Reshaping a nanobody against an acyl carrier protein

A serine in an Asp-Ser-Leu motif, the usual attachment point for an acyl carrier protein's phosphopantetheine arm, marks this binding site. The target is such a protein from unclassified Fulvivirgaceae, and the binder is a nanobody. All structures and outcomes here are model predictions, unverified by experiment.

Target: MEIKESIRNYIKTELVNNKDHQALSDSDQLIESGVIDSLGIMKLIGFLEDNMSVQIDDMELVPENFSSIDAITSLVEKKIA

Starting nanobody: QVQLQESGGGLVQPGGSLRLSCSASGSLFSGNAMGWYRQALGKQRELVANIDDGGRTDYIDSVKGRFTISRDNAKNMVYLQMNSLKPEDTAVYFCNALVLRLGERIDLRMYWGQGTQVTVSS

Folding the sequences together gives this model.
């Protein structure tokens, strides 16, 4: 199982309001582009905690950790290690 | 100071109902997602339900059909109506807000209330 693939699929299927976001790359800026909003981040946290068996601490809730699929993946990989 | 304050917890029999309320102060409420989390003794906290400024909602599977989150933007209030309560719903319930502000720098911060105890026991 690929952590990044799971995160990418969740973001593309559950959080993106625009079906044309299929061109979303792993390095694209999710927050600045408006792809993900406040609710989307809250839903993403729930997904990560349930599916990756991690808990996102308040100190880790910073824009840099949620800025892209790459960033979110790195956060999760660090938490699992 | 921005504050979140929960109320409405208590002891209830299985099958019973409770209504939780959360008041927010300052500018925490407007434009932001609000939610309820719960934490049972010895367990990780878990998201229960969330609601955005426009009224879109989401729930974890175990509470769908039993719990309803709502918000009153004029009063800066969020509510959680809990019906058909089960012993496994026993937990401290926390109101929270996820603030996302887009400006010169992106500001992302989670705010938490102090929690209210819900106990479902026969």
């Amino acid at each position: 199982m690929e952590i990044k693939e799971s995160i990418r699929n969740y973001i593309k299927t559950e959080l993106v309001n625009n079906k044309d976001h299929q061109a979303l790359s792993d390095s694209d800026q999710l927050i600045e582009s408006g792809v993900i909003d406040s609710l989307g981040i809250m839903k993403l946290i729930g997904f990560l905690e349930d599916n990756m068996s991690v808990q996102i601490d308040d100190m880790e809730l910073v824009p840099e950790n949620f800025s892209s699929i790459d960033a979110i993946t790195s956060l999760v990989e660090k938490k699992i290690a | 100071q921005v504050q979140l304050q929960e109320s409405g917890g208590g002891l209830v029999q299985p099958g019973g109902s409770l209504r939780l309320s959360c008041s927010a102060s300052g500018s925490l409420f407007s434009g932001n997602a609000m939610g309820w989390y719960r934490q049972a003794l010895g367990k990780q906290r878990e998201l229960v339900a969330n609601i955005d400024d426009g009224g879109r909602t989401d729930y974890i599977d175990s509470v769908k059909g039993r719990f309803t989150i709502s918000r009153d933007n004029a009063k800066n209030m969020v509510y959680l109506q809990m019906n058909s309560l089960k012993p496994e719903d026993t937990a401290v319930y926390f109101c929270n807000a996820l603030v996302l502000r887009l400006g010169e720098r992106i500001d992302l911060r989670m705010y938490w209330g102090q929690g209210t105890q819900v106990t479902v026991s026969s």

Numbering runs sequentially along each chain, so the serine is the target's Ser38. Replacements are always in the binder, and each mutant is compared with the baseline, the best design so far.

Does I106R, at a CDR3 isoleucine touching the target's Ile31, Glu32 and Pro63, tighten or loosen the modelled complex? Neither, and the baseline stays. Arginine keeps Pro63 and forms salt bridges with Glu32 and Glu64, perhaps just offsetting the lost packing.

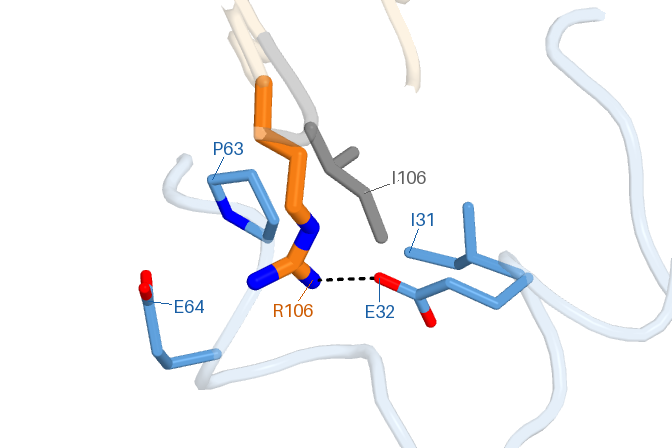
I106R beside the target's Ile31, Glu32, Pro63 and Glu64, with the old side chain gray, the new orange and target residues blue. Each close-up shows one of several predicted models, with close polar atoms joined by dashes; the text counts only contacts that most of the models share.

Would pairing L100G with I106V disrupt binding, given that CDR3's Leu100 rests on the target's Ile31, Asp37 and Ser38, and Ile106 on Ile31, Glu32 and Pro63? Yes, predicted binding suffers badly. The mutant finds no reliable placement. Both replacements remove nonpolar bulk, but neither can be blamed alone.

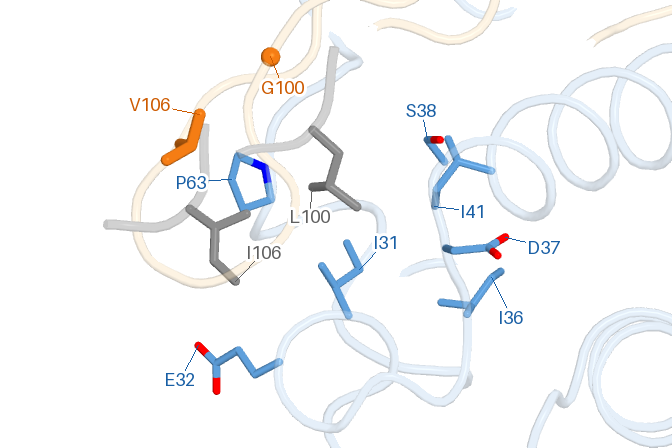
L100G and I106V near the target's Ile31, Ser38 and Pro63.

Hypothetically, would D58S with I106L make binding worse or better, when the binder's CDR2 Asp58 touches the target's Lys43 and Ile106 has those same three neighbours? Worse, by prediction. Both new residues keep the old partners, so the contacts offer little explanation, though losing a negative charge near lysine may matter.

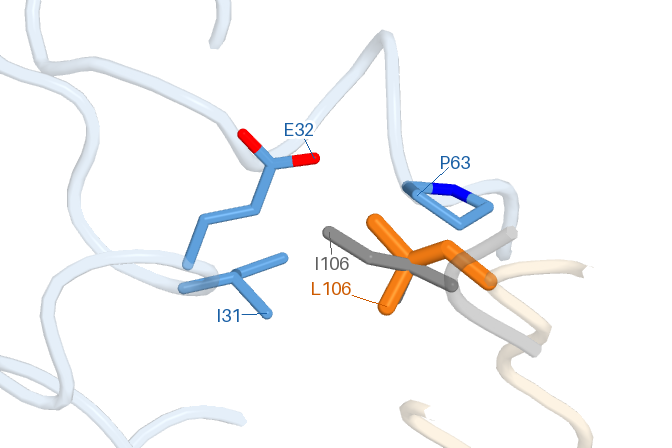
I106L against the target's Ile31, Glu32 and Pro63.

CDR3's Leu98 lies against the target's Ser38, Ile41, Met42 and Leu61, and its backbone hydrogen-bonds to Ser38. Does L98Y leave binding better or worse than the baseline? Worse, the model suggests. The docking becomes uncertain, possibly because a rigid ring fits this nonpolar spot poorly.

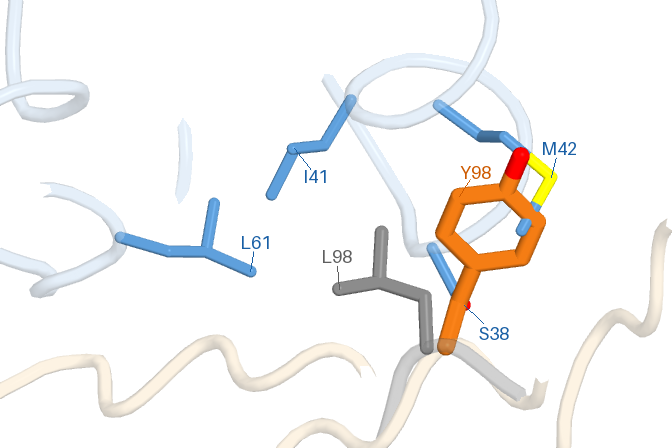
L98Y overlaid on the earlier pose, by the target's Ser38, Ile41, Met42 and Leu61.

Does M110R, at a CDR3 methionine touching only the target's Leu61, strengthen the binder's hold? Yes, the predicted hold is stronger, and this becomes the baseline. Arginine still lies against Leu61 but adds a hydrogen bond to the target's Ile56 backbone and a salt bridge with its Asp58. A long stalk with a positive tip seems suited to this border between greasy and acidic surface.

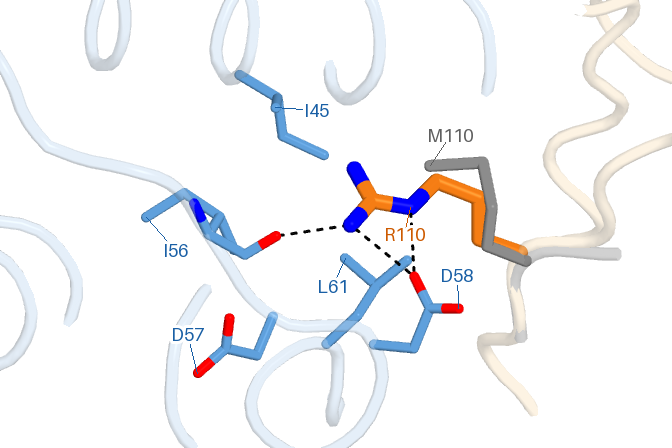
M110R beside the target's Ile56, Asp58 and Leu61.

How is the favourability of binding affected by L108D, at a CDR3 leucine nestled against the target's Ile41, Leu61, Val62 and Pro63? It falls steeply in the model. No convincing arrangement emerges, probably because burying a charge among nonpolar side chains is costly.

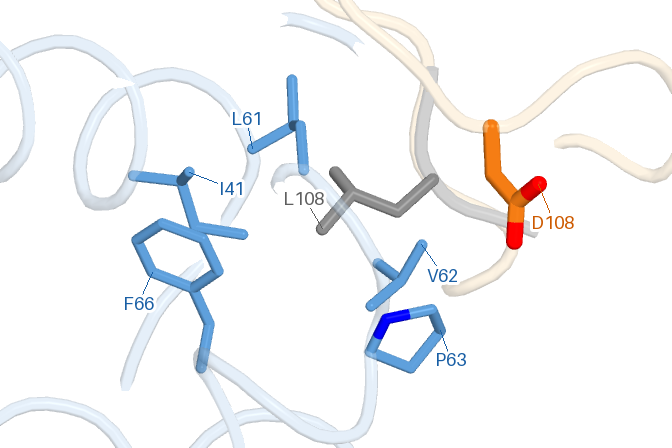
L108D overlaid on the earlier pose, by the target's Ile41, Leu61, Val62 and Pro63.

Does L98H, where the leucine now contacts the target's Ser38, Ile41 and Met42, tighten or loosen the modelled complex? It loosens it greatly. As with tyrosine, the placement is unreliable, which suggests that rings with polar atoms substitute poorly for this leucine.

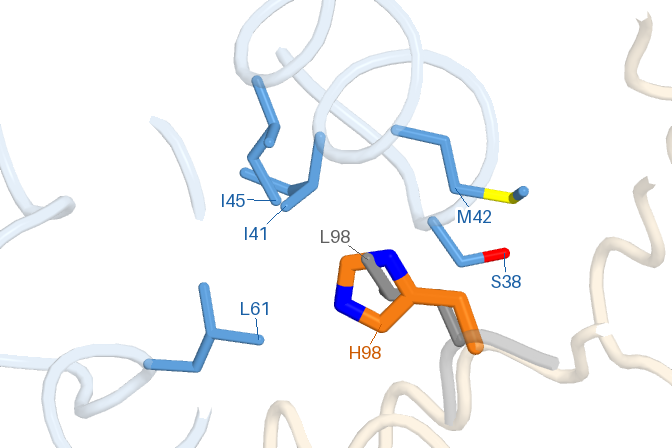
L98H near the target's Ser38, Ile41 and Met42.

Would L108P disrupt binding, at the leucine that meets the target's Ile41, Leu61, Val62 and Pro63? Yes, weaker binding is predicted. Proline keeps the last three but misses Ile41, so it may be too short, and it also constrains the loop.

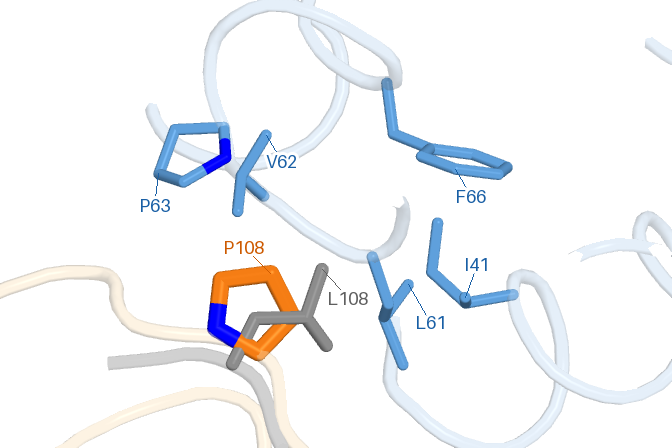
L108P among the target's Ile41, Leu61, Val62 and Pro63.

Hypothetically, would L100V, at the leucine spanning the target's Ile31, Asp37 and Ser38, make binding worse or better? Worse, in the model. Valine retains only Ser38, suggesting that leucine's extra reach matters.

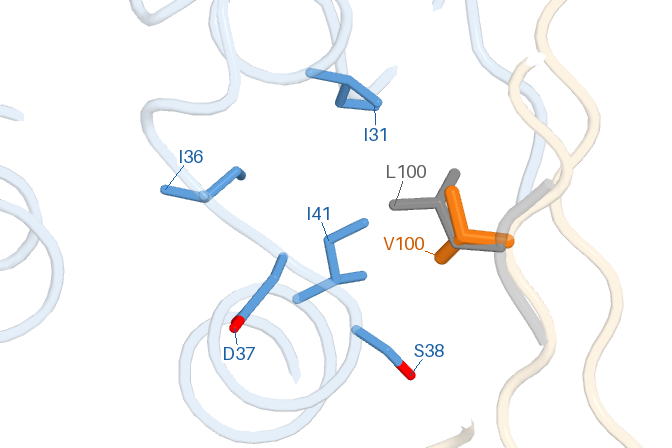
L100V near the target's Ile31, Asp37 and Ser38.

In this baseline, CDR2's Arg56 only grazes the target's Leu39. Does R56S leave binding better or worse? Neither; predicted binding is about equal, and the baseline stands. Serine makes no lasting contact, and there was apparently little to lose.

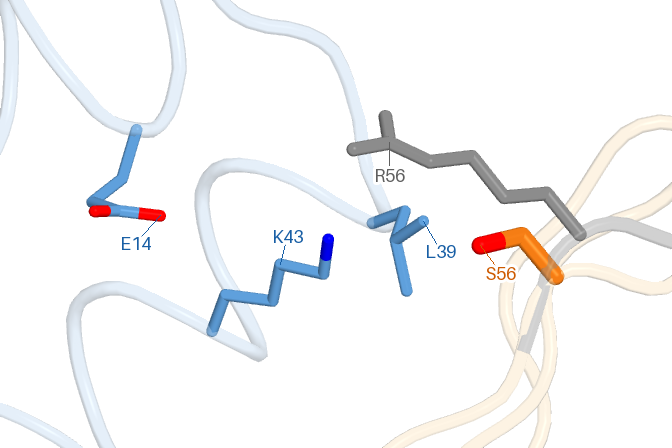
R56S near the target's Leu39 and Lys43.

Does L108Y strengthen the hold that leucine has on the target's Ile41, Leu61, Val62 and Pro63? No, predicted binding gets far weaker. Tyrosine lies against Ile31, Ser38 and Ile41 instead, while the binder's Leu100 loses all three of its partners. The ring appears to displace its neighbour.

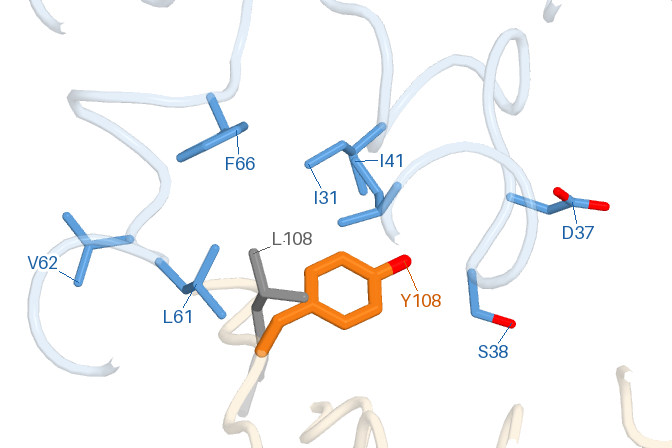
L108Y among the target's Ile31, Ser38, Ile41 and Leu61.

How is the favourability of binding affected by L108F, at that same leucine? It goes down in the model. Phenylalanine reaches the target's Ile31 and Phe66 and keeps Leu61, Val62 and Pro63, but loses Ile41. Shape seems to count as well as greasiness.

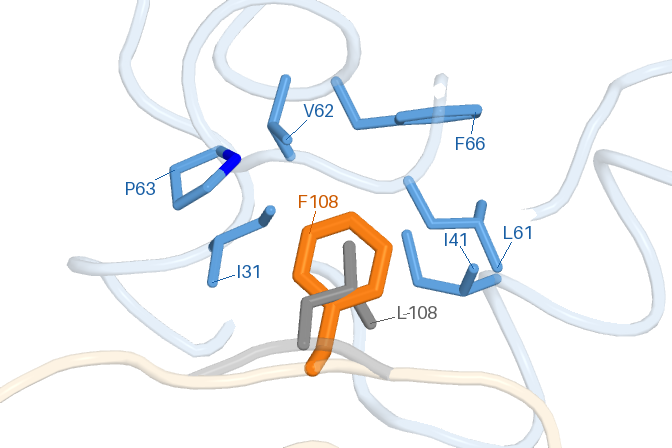
L108F among the target's Ile31, Ile41, Pro63 and Phe66.

Does G31D, at a CDR1 glycine that just brushes the target's Ser38, tighten or loosen the modelled complex? It tightens it, and the baseline now carries G31D alongside M110R. Aspartate hydrogen-bonds to both the side chain and backbone of Ser38, and the binder's Asn32 adds a backbone hydrogen bond to that serine. These bonds likely outweigh repulsion from the target's nearby Asp37.

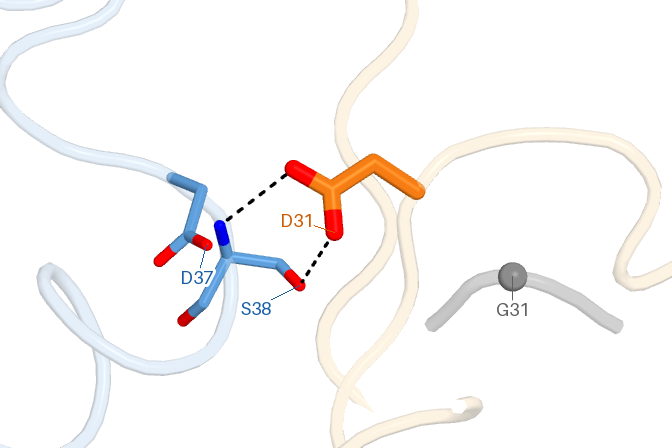
G31D beside the target's Asp37 and Ser38.

Would reverting with R110M disrupt binding, given the arginine's ties to the target's Ile56, Asp58 and Leu61? Yes, severely, the model predicts. Methionine keeps only Leu61, and the binder's Asp31 also loses its hydrogen bonds to Ser38. The arginine may steady the whole pose.

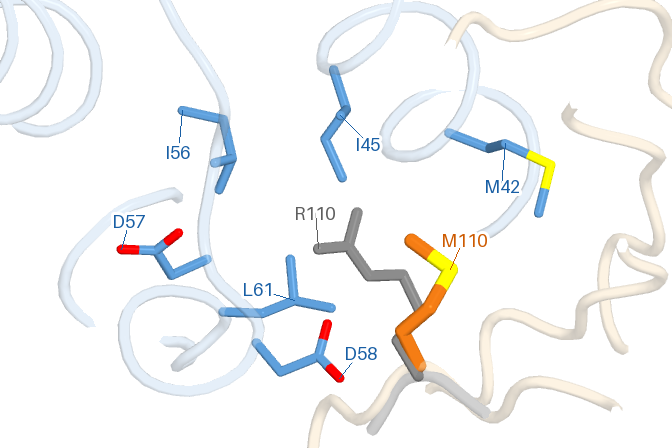
R110M near the target's Ile56, Asp58 and Leu61.

Hypothetically, would R110Y, at that same arginine, make binding worse or better? Far worse, by prediction. Tyrosine touches the target's Ile45, Asp58 and Leu61, but the salt bridge and backbone bond vanish, as do the hydrogen bonds from the binder's Asp31. Packing apparently cannot replace the charged tip.

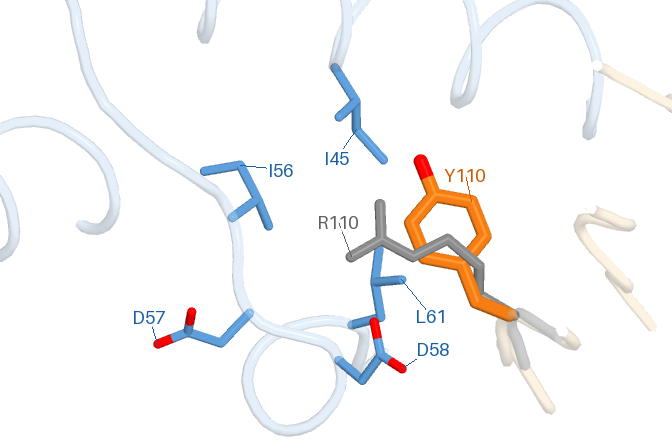
R110Y against the target's Ile45, Asp58 and Leu61.

The binder's Leu108 now touches the target's Ile41, Leu61 and Pro63. Does L108W leave binding better or worse than the baseline? Much worse, as computed. Tryptophan adds Ile31, Val62 and Phe66, but the binder's Leu100 loses Ile31 and its Leu47 loses Met42. The bulk probably pushes other contacts apart.

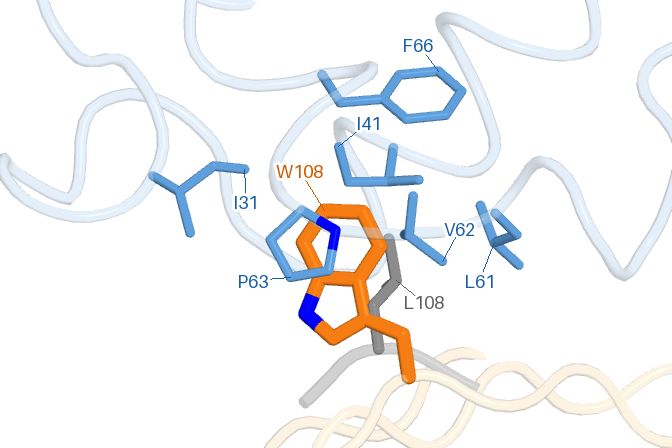
L108W among the target's Ile31, Ile41, Leu61 and Phe66.

Does L108V strengthen the hold at that leucine? No, predicted binding stays roughly where it was, and leucine is kept. Valine touches the target's Ile41, Leu61 and Pro63 just as leucine does, so a compact branched side chain seems sufficient.

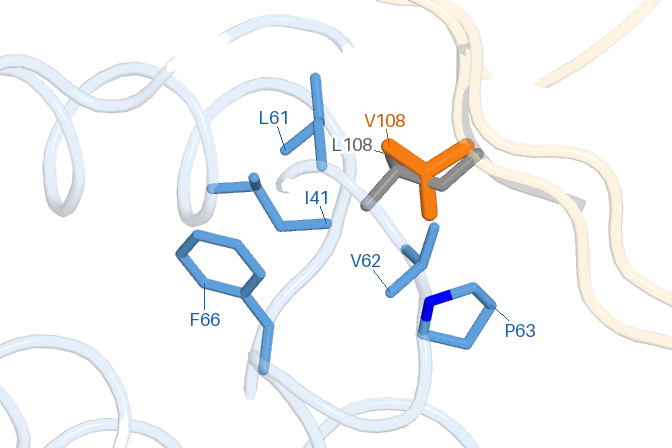
L108V against the target's Ile41, Leu61 and Pro63.

How is the favourability of binding affected by I51A with L102R, when CDR2's Ile51 only skims the target's Leu39 and CDR3's Leu102 its Ile31? It goes up in the model, and both are kept. Ala51 remains marginal, while Arg102 hydrogen-bonds to the backbones of the target's Ile31 and Ile36. The binder's Asp58 also gains a salt bridge with the target's Lys43. The arginine's bonds are a plausible cause, but neither replacement is tested alone.

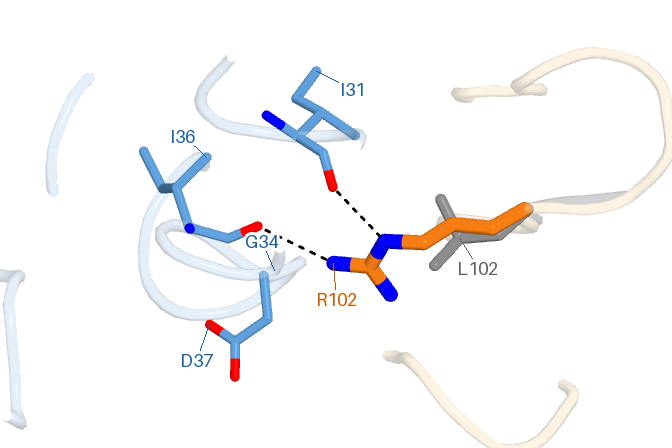
L102R beside the target's Ile31, Gly34, Ile36 and Asp37.

The best design overall carries G31D, I51A, L102R and M110R. It is predicted to bind far better than the start, with a confidently modelled interface.

Final nanobody: QVQLQESGGGLVQPGGSLRLSCSASGSLFSDNAMGWYRQALGKQRELVANADDGGRTDYIDSVKGRFTISRDNAKNMVYLQMNSLKPEDTAVYFCNALVLRRGERIDLRRYWGQGTQVTVSS

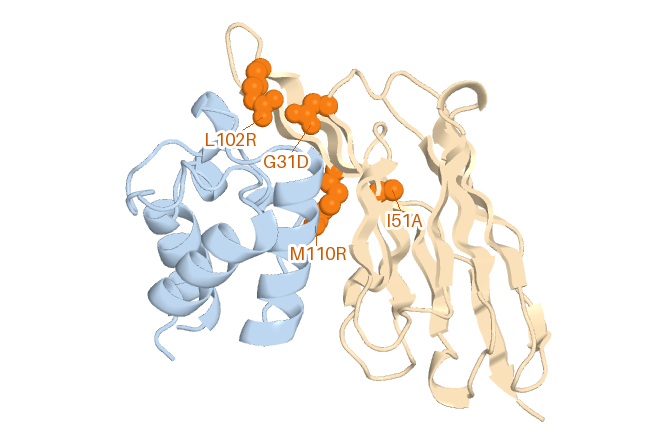
The final complex, with the target pale blue, the binder pale orange and the changed side chains as orange spheres.

What does this target want from a binder? The predictions favour an aliphatic core: leucine at binder position 98 against the target's Ile41 and Met42, leucine at 100 reaching its Ile31, and leucine or valine at 108 against its Ile41, Leu61 and Pro63. Around that core they favour specific polar partners: arginine at 110 for the target's Asp58 and Ile56 backbone, aspartate at 31 for its Ser38 and, less certainly, arginine at 102 for the backbone of its Ile31 and Ile36. Binder position 106 tolerates arginine, and 56 tolerates serine.

The predictions argue against tyrosine or histidine at 98, shortening the side chain at 100, putting aspartate, proline or an aromatic ring at 108, and giving up the arginine at 110. Touching more of the target is no advantage in these models when it costs neighbouring residues their contacts.